Q: The target is Gp27, with this sequence: MTYLEAVKEDRQQCMDGLKELVALPKLETRYTNLASIAINKEIKWLMACIHDMNKKIKLEEKKNDRN

The starting design is a 94-residue minibinder: MLTEEKIDKFAPILGRDILEFKESTGDPDSDKFFKARIKKAIEENDLDLAKALLKFLVEFNKPESLEDVLEKALRAKTREELKKYAEEIIKGIN

Predicted structure:
Amino acid sequence: MTYLEAVKEDRQQCMDGLKELVALPKLETRYTNLASIAINKEIKWLMACIHDMNKKIKLEEKKNDRN
Amino acid sequence: MLTEEKIDKFAPILGRDILEFKESTGDPDSDKFFKARIKKAIEENDLDLAKALLKFLVEFNKPESLEDVLEKALRAKTREELKKYAEEIIKGIN
């Protein structure tokens, strides 16, 4: 497995996780407020991971274009 | 005045929008998404959304010198003031 292939696979795993979390139903009870905070925090983390993977992929593809 | 907690509540909406952007355009470039969405939010006078988008854009890119400009943007009270700082941030991230 190449580095580029590995990073693309990692990005896809983050996107799959993001898709799962944004599809969760809204929880409106007093007991789920902490769950909502945790879910929003994890969504932010996944968006940041996807952003980092996008940067890595762009850099690696740029190297390949020079060759 | 936007707090960190209020900004974080935009995360599910923006996560969904990023997925739709990739699916509809085939383009995984999240910076391109954020920059376009910021401009649209300002145009529509949705200043809270624009501020949230700016905060995410800066947090994800971790630029060396834009934290002061971001603080000014988050405190902006008019569309014109926010637009000025948003343009500076967008320029600084490419």

How does it sit on the target?

A: All structures and binding effects here come from computation, not measurement. The binder's first helix lies across a hydrophobic patch that includes target Met15, Leu18, Ile43 and Met47. Its following loop reaches target Arg11 and Asn54, while Phe56 and Phe60 in its third helix cover the stretch from target Lys44 to His51.

Q: Does binding rise when the binder has glutamate in place of Asp8 and Pro12, alanine in place of Phe10 and lysine in place of Gly15?

A: No, predicted binding falls sharply, with no reliable docking. Gly15 lies close to target Leu18, Val22 and Met47, where a long, charged lysine may not fit, though this round cannot separate the swaps.

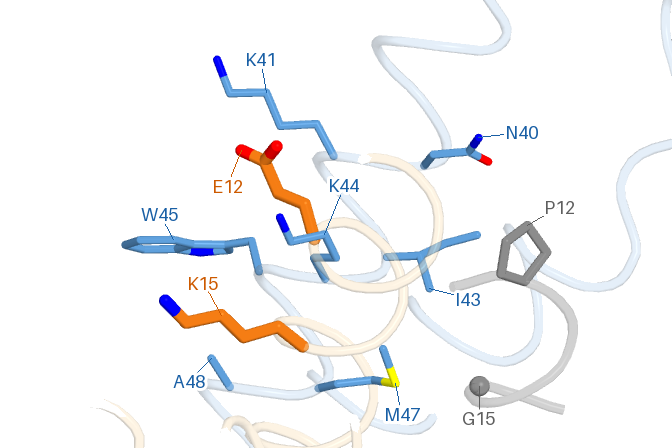
Lysine in place of Gly15 and glutamate in place of Pro12, overlaid on the earlier pose near target Asn40, Ile43 and Met47, with old side chains gray, new ones orange and target residues blue. Dashes in these pictures mark polar contacts in a single prediction; only those that persist from model to model count as bonds in the text.

Q: Is binding worse or better with isoleucine in place of Leu14?

A: Better, by prediction. On the first helix, leucine only grazes target Met47, whereas isoleucine rests against it, perhaps because it branches nearer the backbone. Binder Phe56 also reaches that methionine. This becomes the baseline, the design subsequent swaps build on.

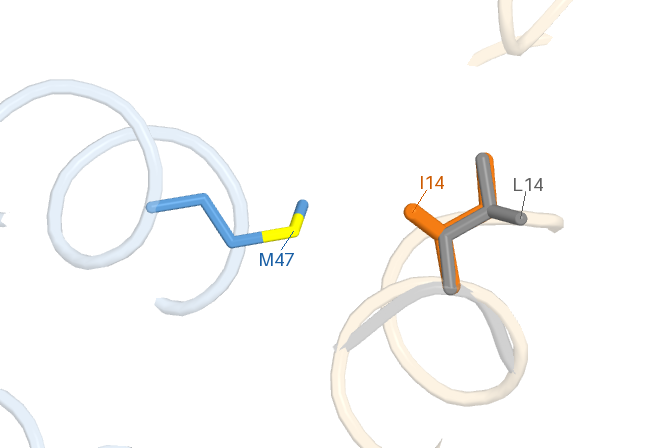
Isoleucine in place of Leu14, beside target Met47.

Q: Does isoleucine in place of Leu19 make the association less stable?

A: No, modelled stability is about the same. This first-helix position keeps target Leu18 and Lys19 but loses target Met15. A new salt bridge from binder Glu23 to target Lys19 may compensate. Leucine stays.

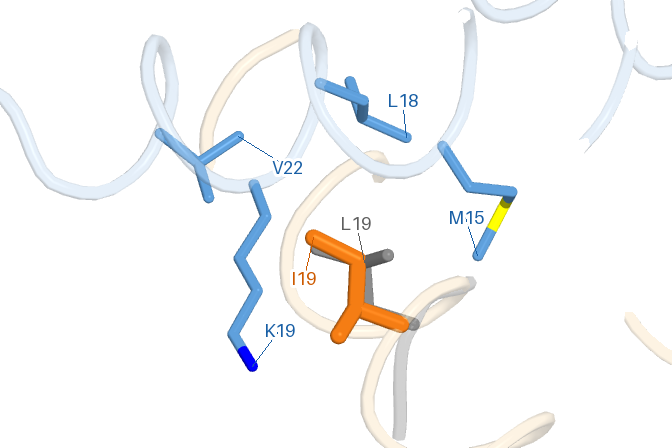
Isoleucine in place of Leu19, near target Met15, Leu18 and Lys19.

Q: Does glutamine in place of Pro28 retain, exceed or fall short of baseline binding?

A: It is predicted to retain it. Glutamine adds contact with target Arg11 and keeps the loop's backbone hydrogen bond to target Asn54, but some first-helix packing slips. Proline stays.

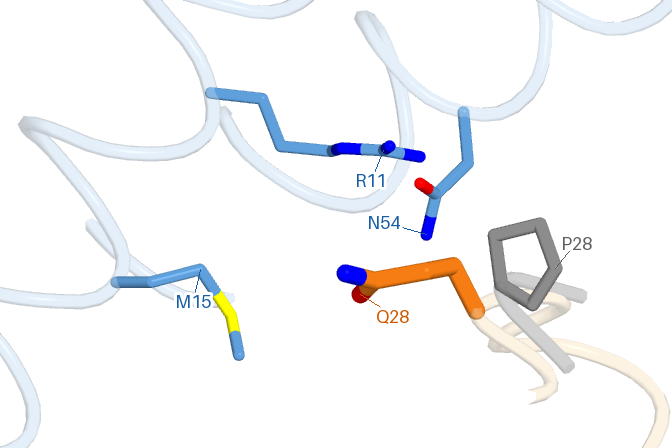
Glutamine in place of Pro28, near target Arg11 and Asn54.

Q: Does binding rise with tyrosine in place of Ile18?

A: Yes, computed binding rises. Isoleucine meets only target Met47, while the larger ring spans target Met15, Leu18, Met47 and Ile50. Covering more hydrophobic surface plausibly outweighs the contacts lost elsewhere along the first helix. Tyr18 joins the baseline.

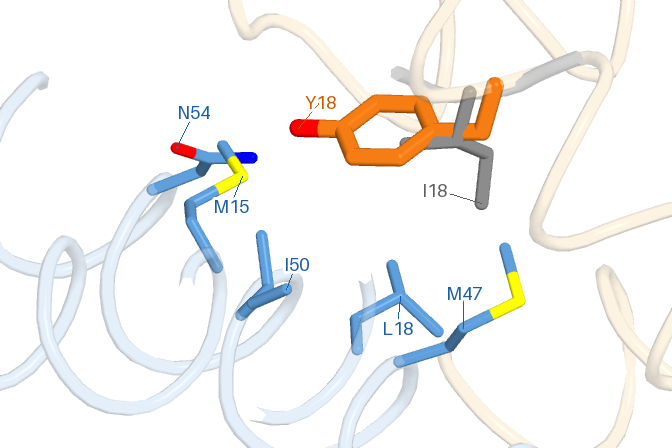
Tyrosine in place of Ile18, among target Met15, Leu18, Met47 and Ile50.

Q: Is binding worse or better with glycine in place of Lys9?

A: Neither; the prediction is unchanged. Both residues merely brush target Asn40, so this first-helix side chain seems to contribute little. The baseline stands.

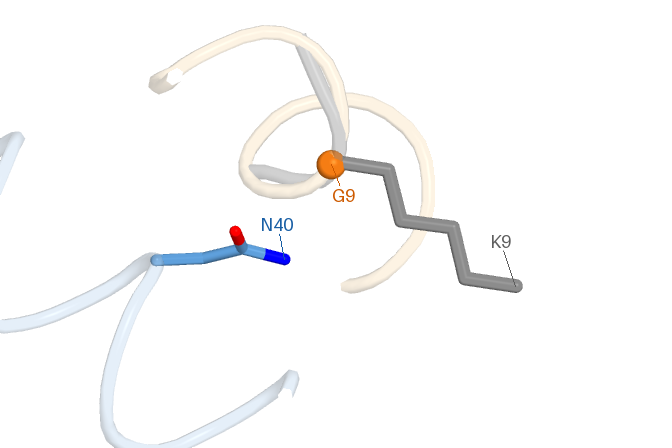
Glycine in place of Lys9, near target Asn40.

Q: Does glutamate in place of Lys6 destabilize the association?

A: Yes, it is predicted to be far less stable, and no dependable pose emerges. The swap reverses a first-helix charge, but Lys6 has no lasting target contact, so the contacts don't explain the loss. Lysine stays.

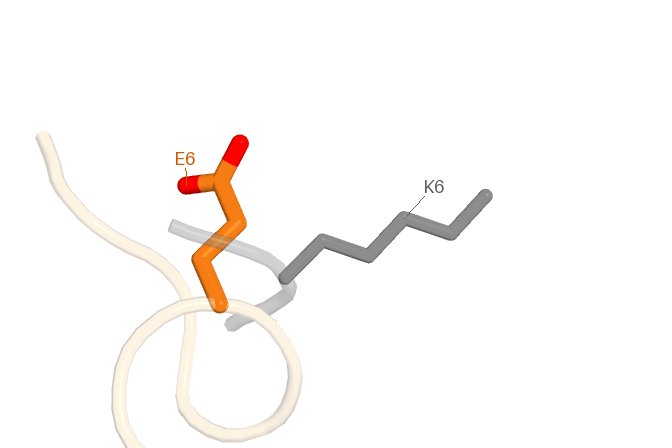
Glutamate in place of Lys6, overlaid on the earlier pose, with no target residue nearby.

Q: How does methionine in place of Val69 compare with the baseline?

A: It retains the expected binding. Neither side chain engages the target from this fourth-helix position, and valine stays.

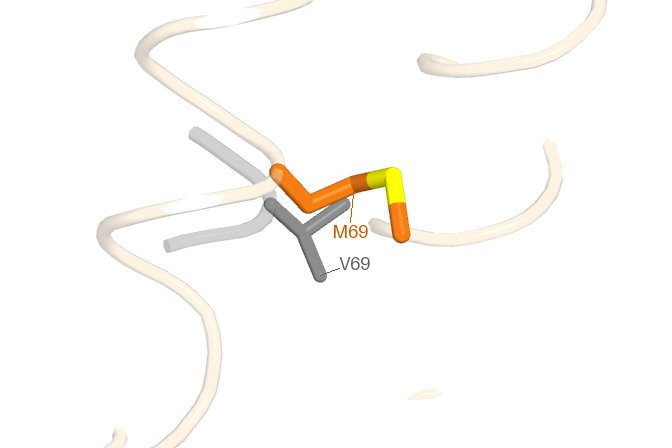
Methionine in place of Val69, with no target residue nearby.

Q: Does binding rise with threonine in place of Pro12, glutamine in place of Leu19, asparagine in place of Lys22 and aspartate in place of Glu59?

A: No, predicted binding falls steeply, leaving the pose uncertain. In the baseline, Pro12 meets target Asn40 and Ile43, Leu19 meets target Leu18 and Lys19, Lys22 meets target Met15, and Glu59 pairs with target Lys44. More polar or shorter replacements may weaken these contacts together. None is kept.

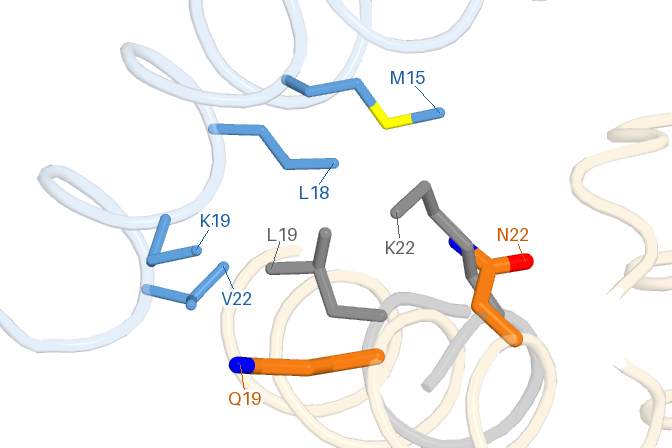
Glutamine in place of Leu19 and asparagine in place of Lys22, overlaid on the earlier pose near target Met15, Leu18 and Lys19.

Q: Is binding worse or better with alanine in place of Pro12, phenylalanine in place of Lys22, and tyrosine in place of Pro28 and Phe56?

A: Neither, as modelled. Phe22 adds target Ile50, Tyr28 adds target Met15, and Tyr56 adds target Met47. However, the small Ala12 hardly reaches proline's former partners, and position 28 loses its hydrogen bond to target Asn54. Gains and losses may cancel, and the baseline stands.

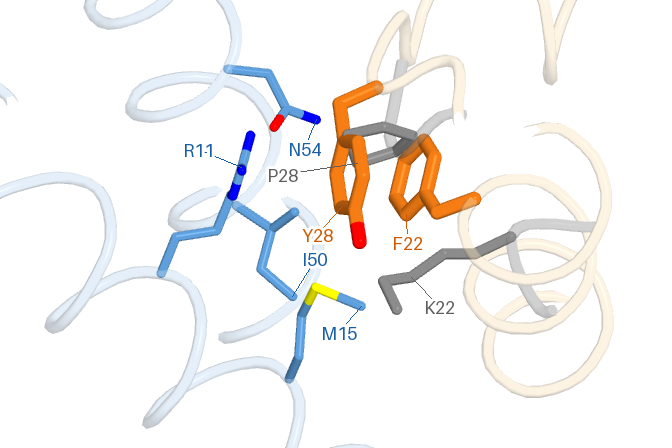
Tyrosine in place of Pro28 and phenylalanine in place of Lys22, near target Arg11, Met15 and Ile50.

Q: Does histidine in place of Lys9 make the association less stable?

A: No, computed stability is about the same. Histidine also just skims target Asn40, although binder Asp8 gains a backbone hydrogen bond to that residue. The swap is set aside.

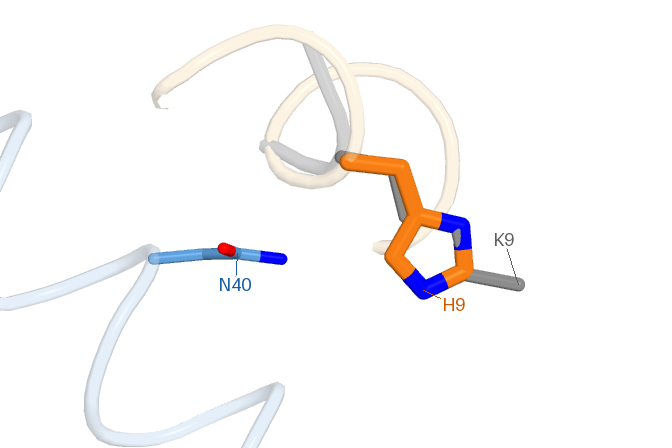
Histidine in place of Lys9, near target Asn40.

Q: Is baseline binding retained with methionine in place of Tyr18, phenylalanine in place of Leu19, tyrosine in place of Asp29 and tryptophan in place of Glu59?

A: It is predicted to fall far short. Met18 loses target Met15, and neither it nor Phe19 holds target Leu18. The neutral rings at 29 and 59 give up salt bridges to target Lys58 and Lys44, although tryptophan adds packing. Any of these losses could matter, and nothing carries forward.

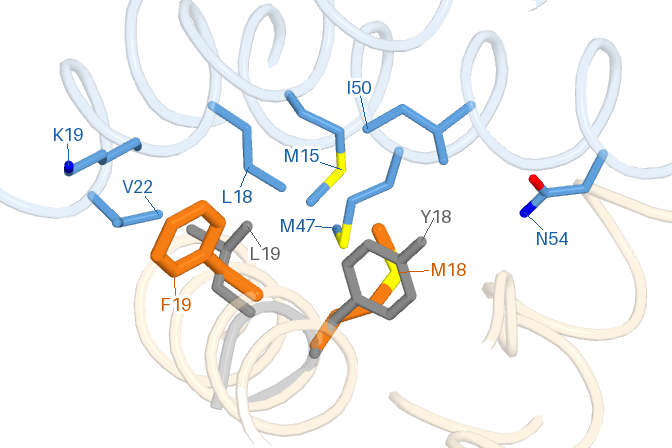
Methionine in place of Tyr18 and phenylalanine in place of Leu19, near target Met15, Leu18 and Met47.

Q: Does binding rise with threonine in place of Ala11, leucine in place of Pro12, asparagine in place of Asp31 and valine in place of Phe60?

A: No, modelled binding drops heavily. Valine loses the larger ring's contacts with target Lys44 and Met47, and positions 31 and 60 both lose hydrogen bonds to target His51. Leu12 shifts to target Val22, while Thr11 adds target Lys44. A looser hold around the histidine may contribute, but no swap is isolated. The baseline stands.

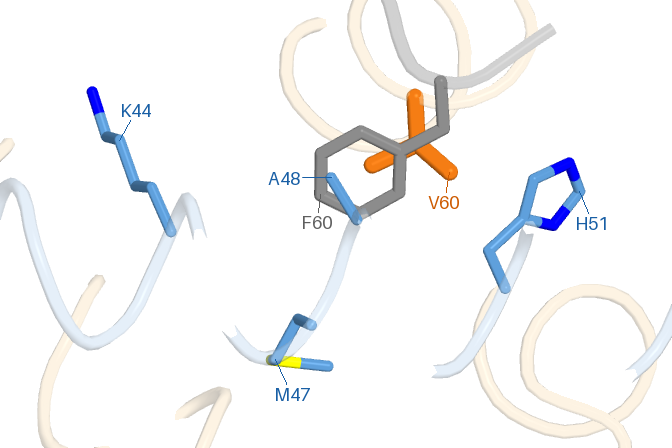
Valine in place of Phe60, near target Lys44, Met47, Ala48 and His51.

Q: Is binding worse or better with arginine in place of Leu19 and asparagine in place of Lys22, Asp29 and Glu59?

A: Far worse, by prediction, with no trustworthy placement. Arginine would put positive charge beside target Lys19, Asn22 may not reach target Met15, and the acidic partners of target Lys58 and Lys44 disappear. Their shares of the loss are unknown, and none is kept.

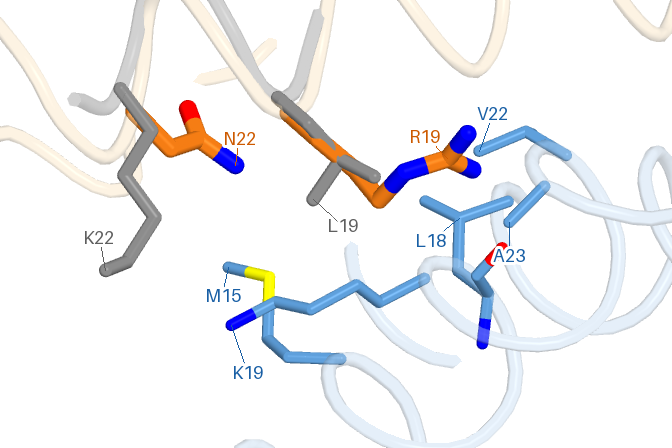
Arginine in place of Leu19 and asparagine in place of Lys22, overlaid on the earlier pose near target Met15 and Lys19.

Q: Does leucine in place of Ile14 make the association less stable?

A: No, predicted stability is about the same. Leucine now also rests on target Met47, suggesting that isoleucine's earlier advantage depends on its surroundings, which now include binder Tyr18. Isoleucine stays.

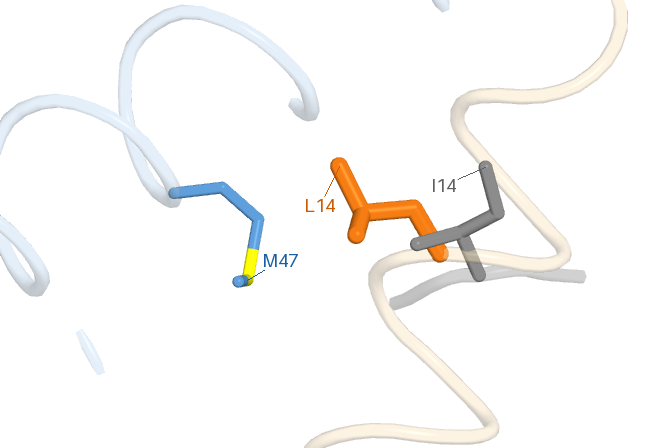
Leucine in place of Ile14, beside target Met47.

Q: With glutamate in place of Lys6 and Pro63, glycine in place of Lys9 and phenylalanine in place of Pro28, does binding match, exceed or trail the baseline?

A: It is predicted to exceed it, and all four swaps are kept. Phe28 adds target Met15 while preserving contact with target Arg11 and the backbone hydrogen bond to target Asn54. Binder Leu19 regains target Met15, and binder Asp31 pairs with target Lys55. The other swapped positions make little or no contact, so the ring is a plausible but unproven contributor. Why Glu6 is tolerated here, yet damaging alone, is not evident from the contacts.

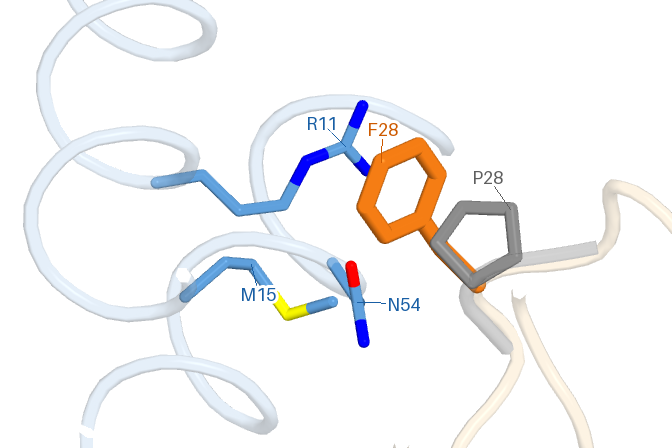
Phenylalanine in place of Pro28, near target Arg11, Met15 and Asn54.

Q: Which design comes out best overall?

A: That one, carrying Glu6, Gly9, Ile14, Tyr18, Phe28 and Glu63. Its interface is confidently modelled, and its predicted binding is far better than the start's.

Its sequence is: MLTEEEIDGFAPIIGRDYLEFKESTGDFDSDKFFKARIKKAIEENDLDLAKALLKFLVEFNKEESLEDVLEKALRAKTREELKKYAEEIIKGIN

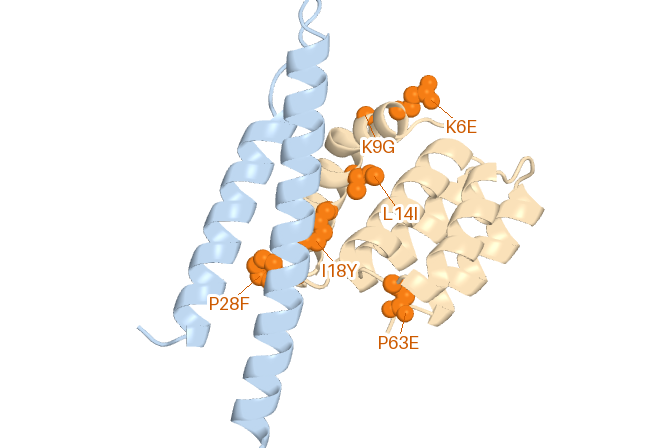
The final complex, with the target pale blue, the binder pale orange and side chains that differ from the start as orange spheres.

Q: What does this target want from a binder?

A: The predictions favor broad hydrophobic coverage of target Met15, Met47 and Ile50. On the binder, that means tyrosine at 18, isoleucine or leucine at 14 and 19, and possibly phenylalanine at 28. They also appear to favor aromatic rings at 56 and 60, and acidic residues at 8, 31 and 59 facing target Lys44, His51 and Lys55, though that evidence comes from combined swaps.

With the same caveat, they argue against a bulky charged residue at 15, a polar one at 19, a small one at 60, or stripping the target's lysines of their acidic partners. Glutamate at 6 is disfavored on its own, so even a swap away from the interface needs judging alongside its companions.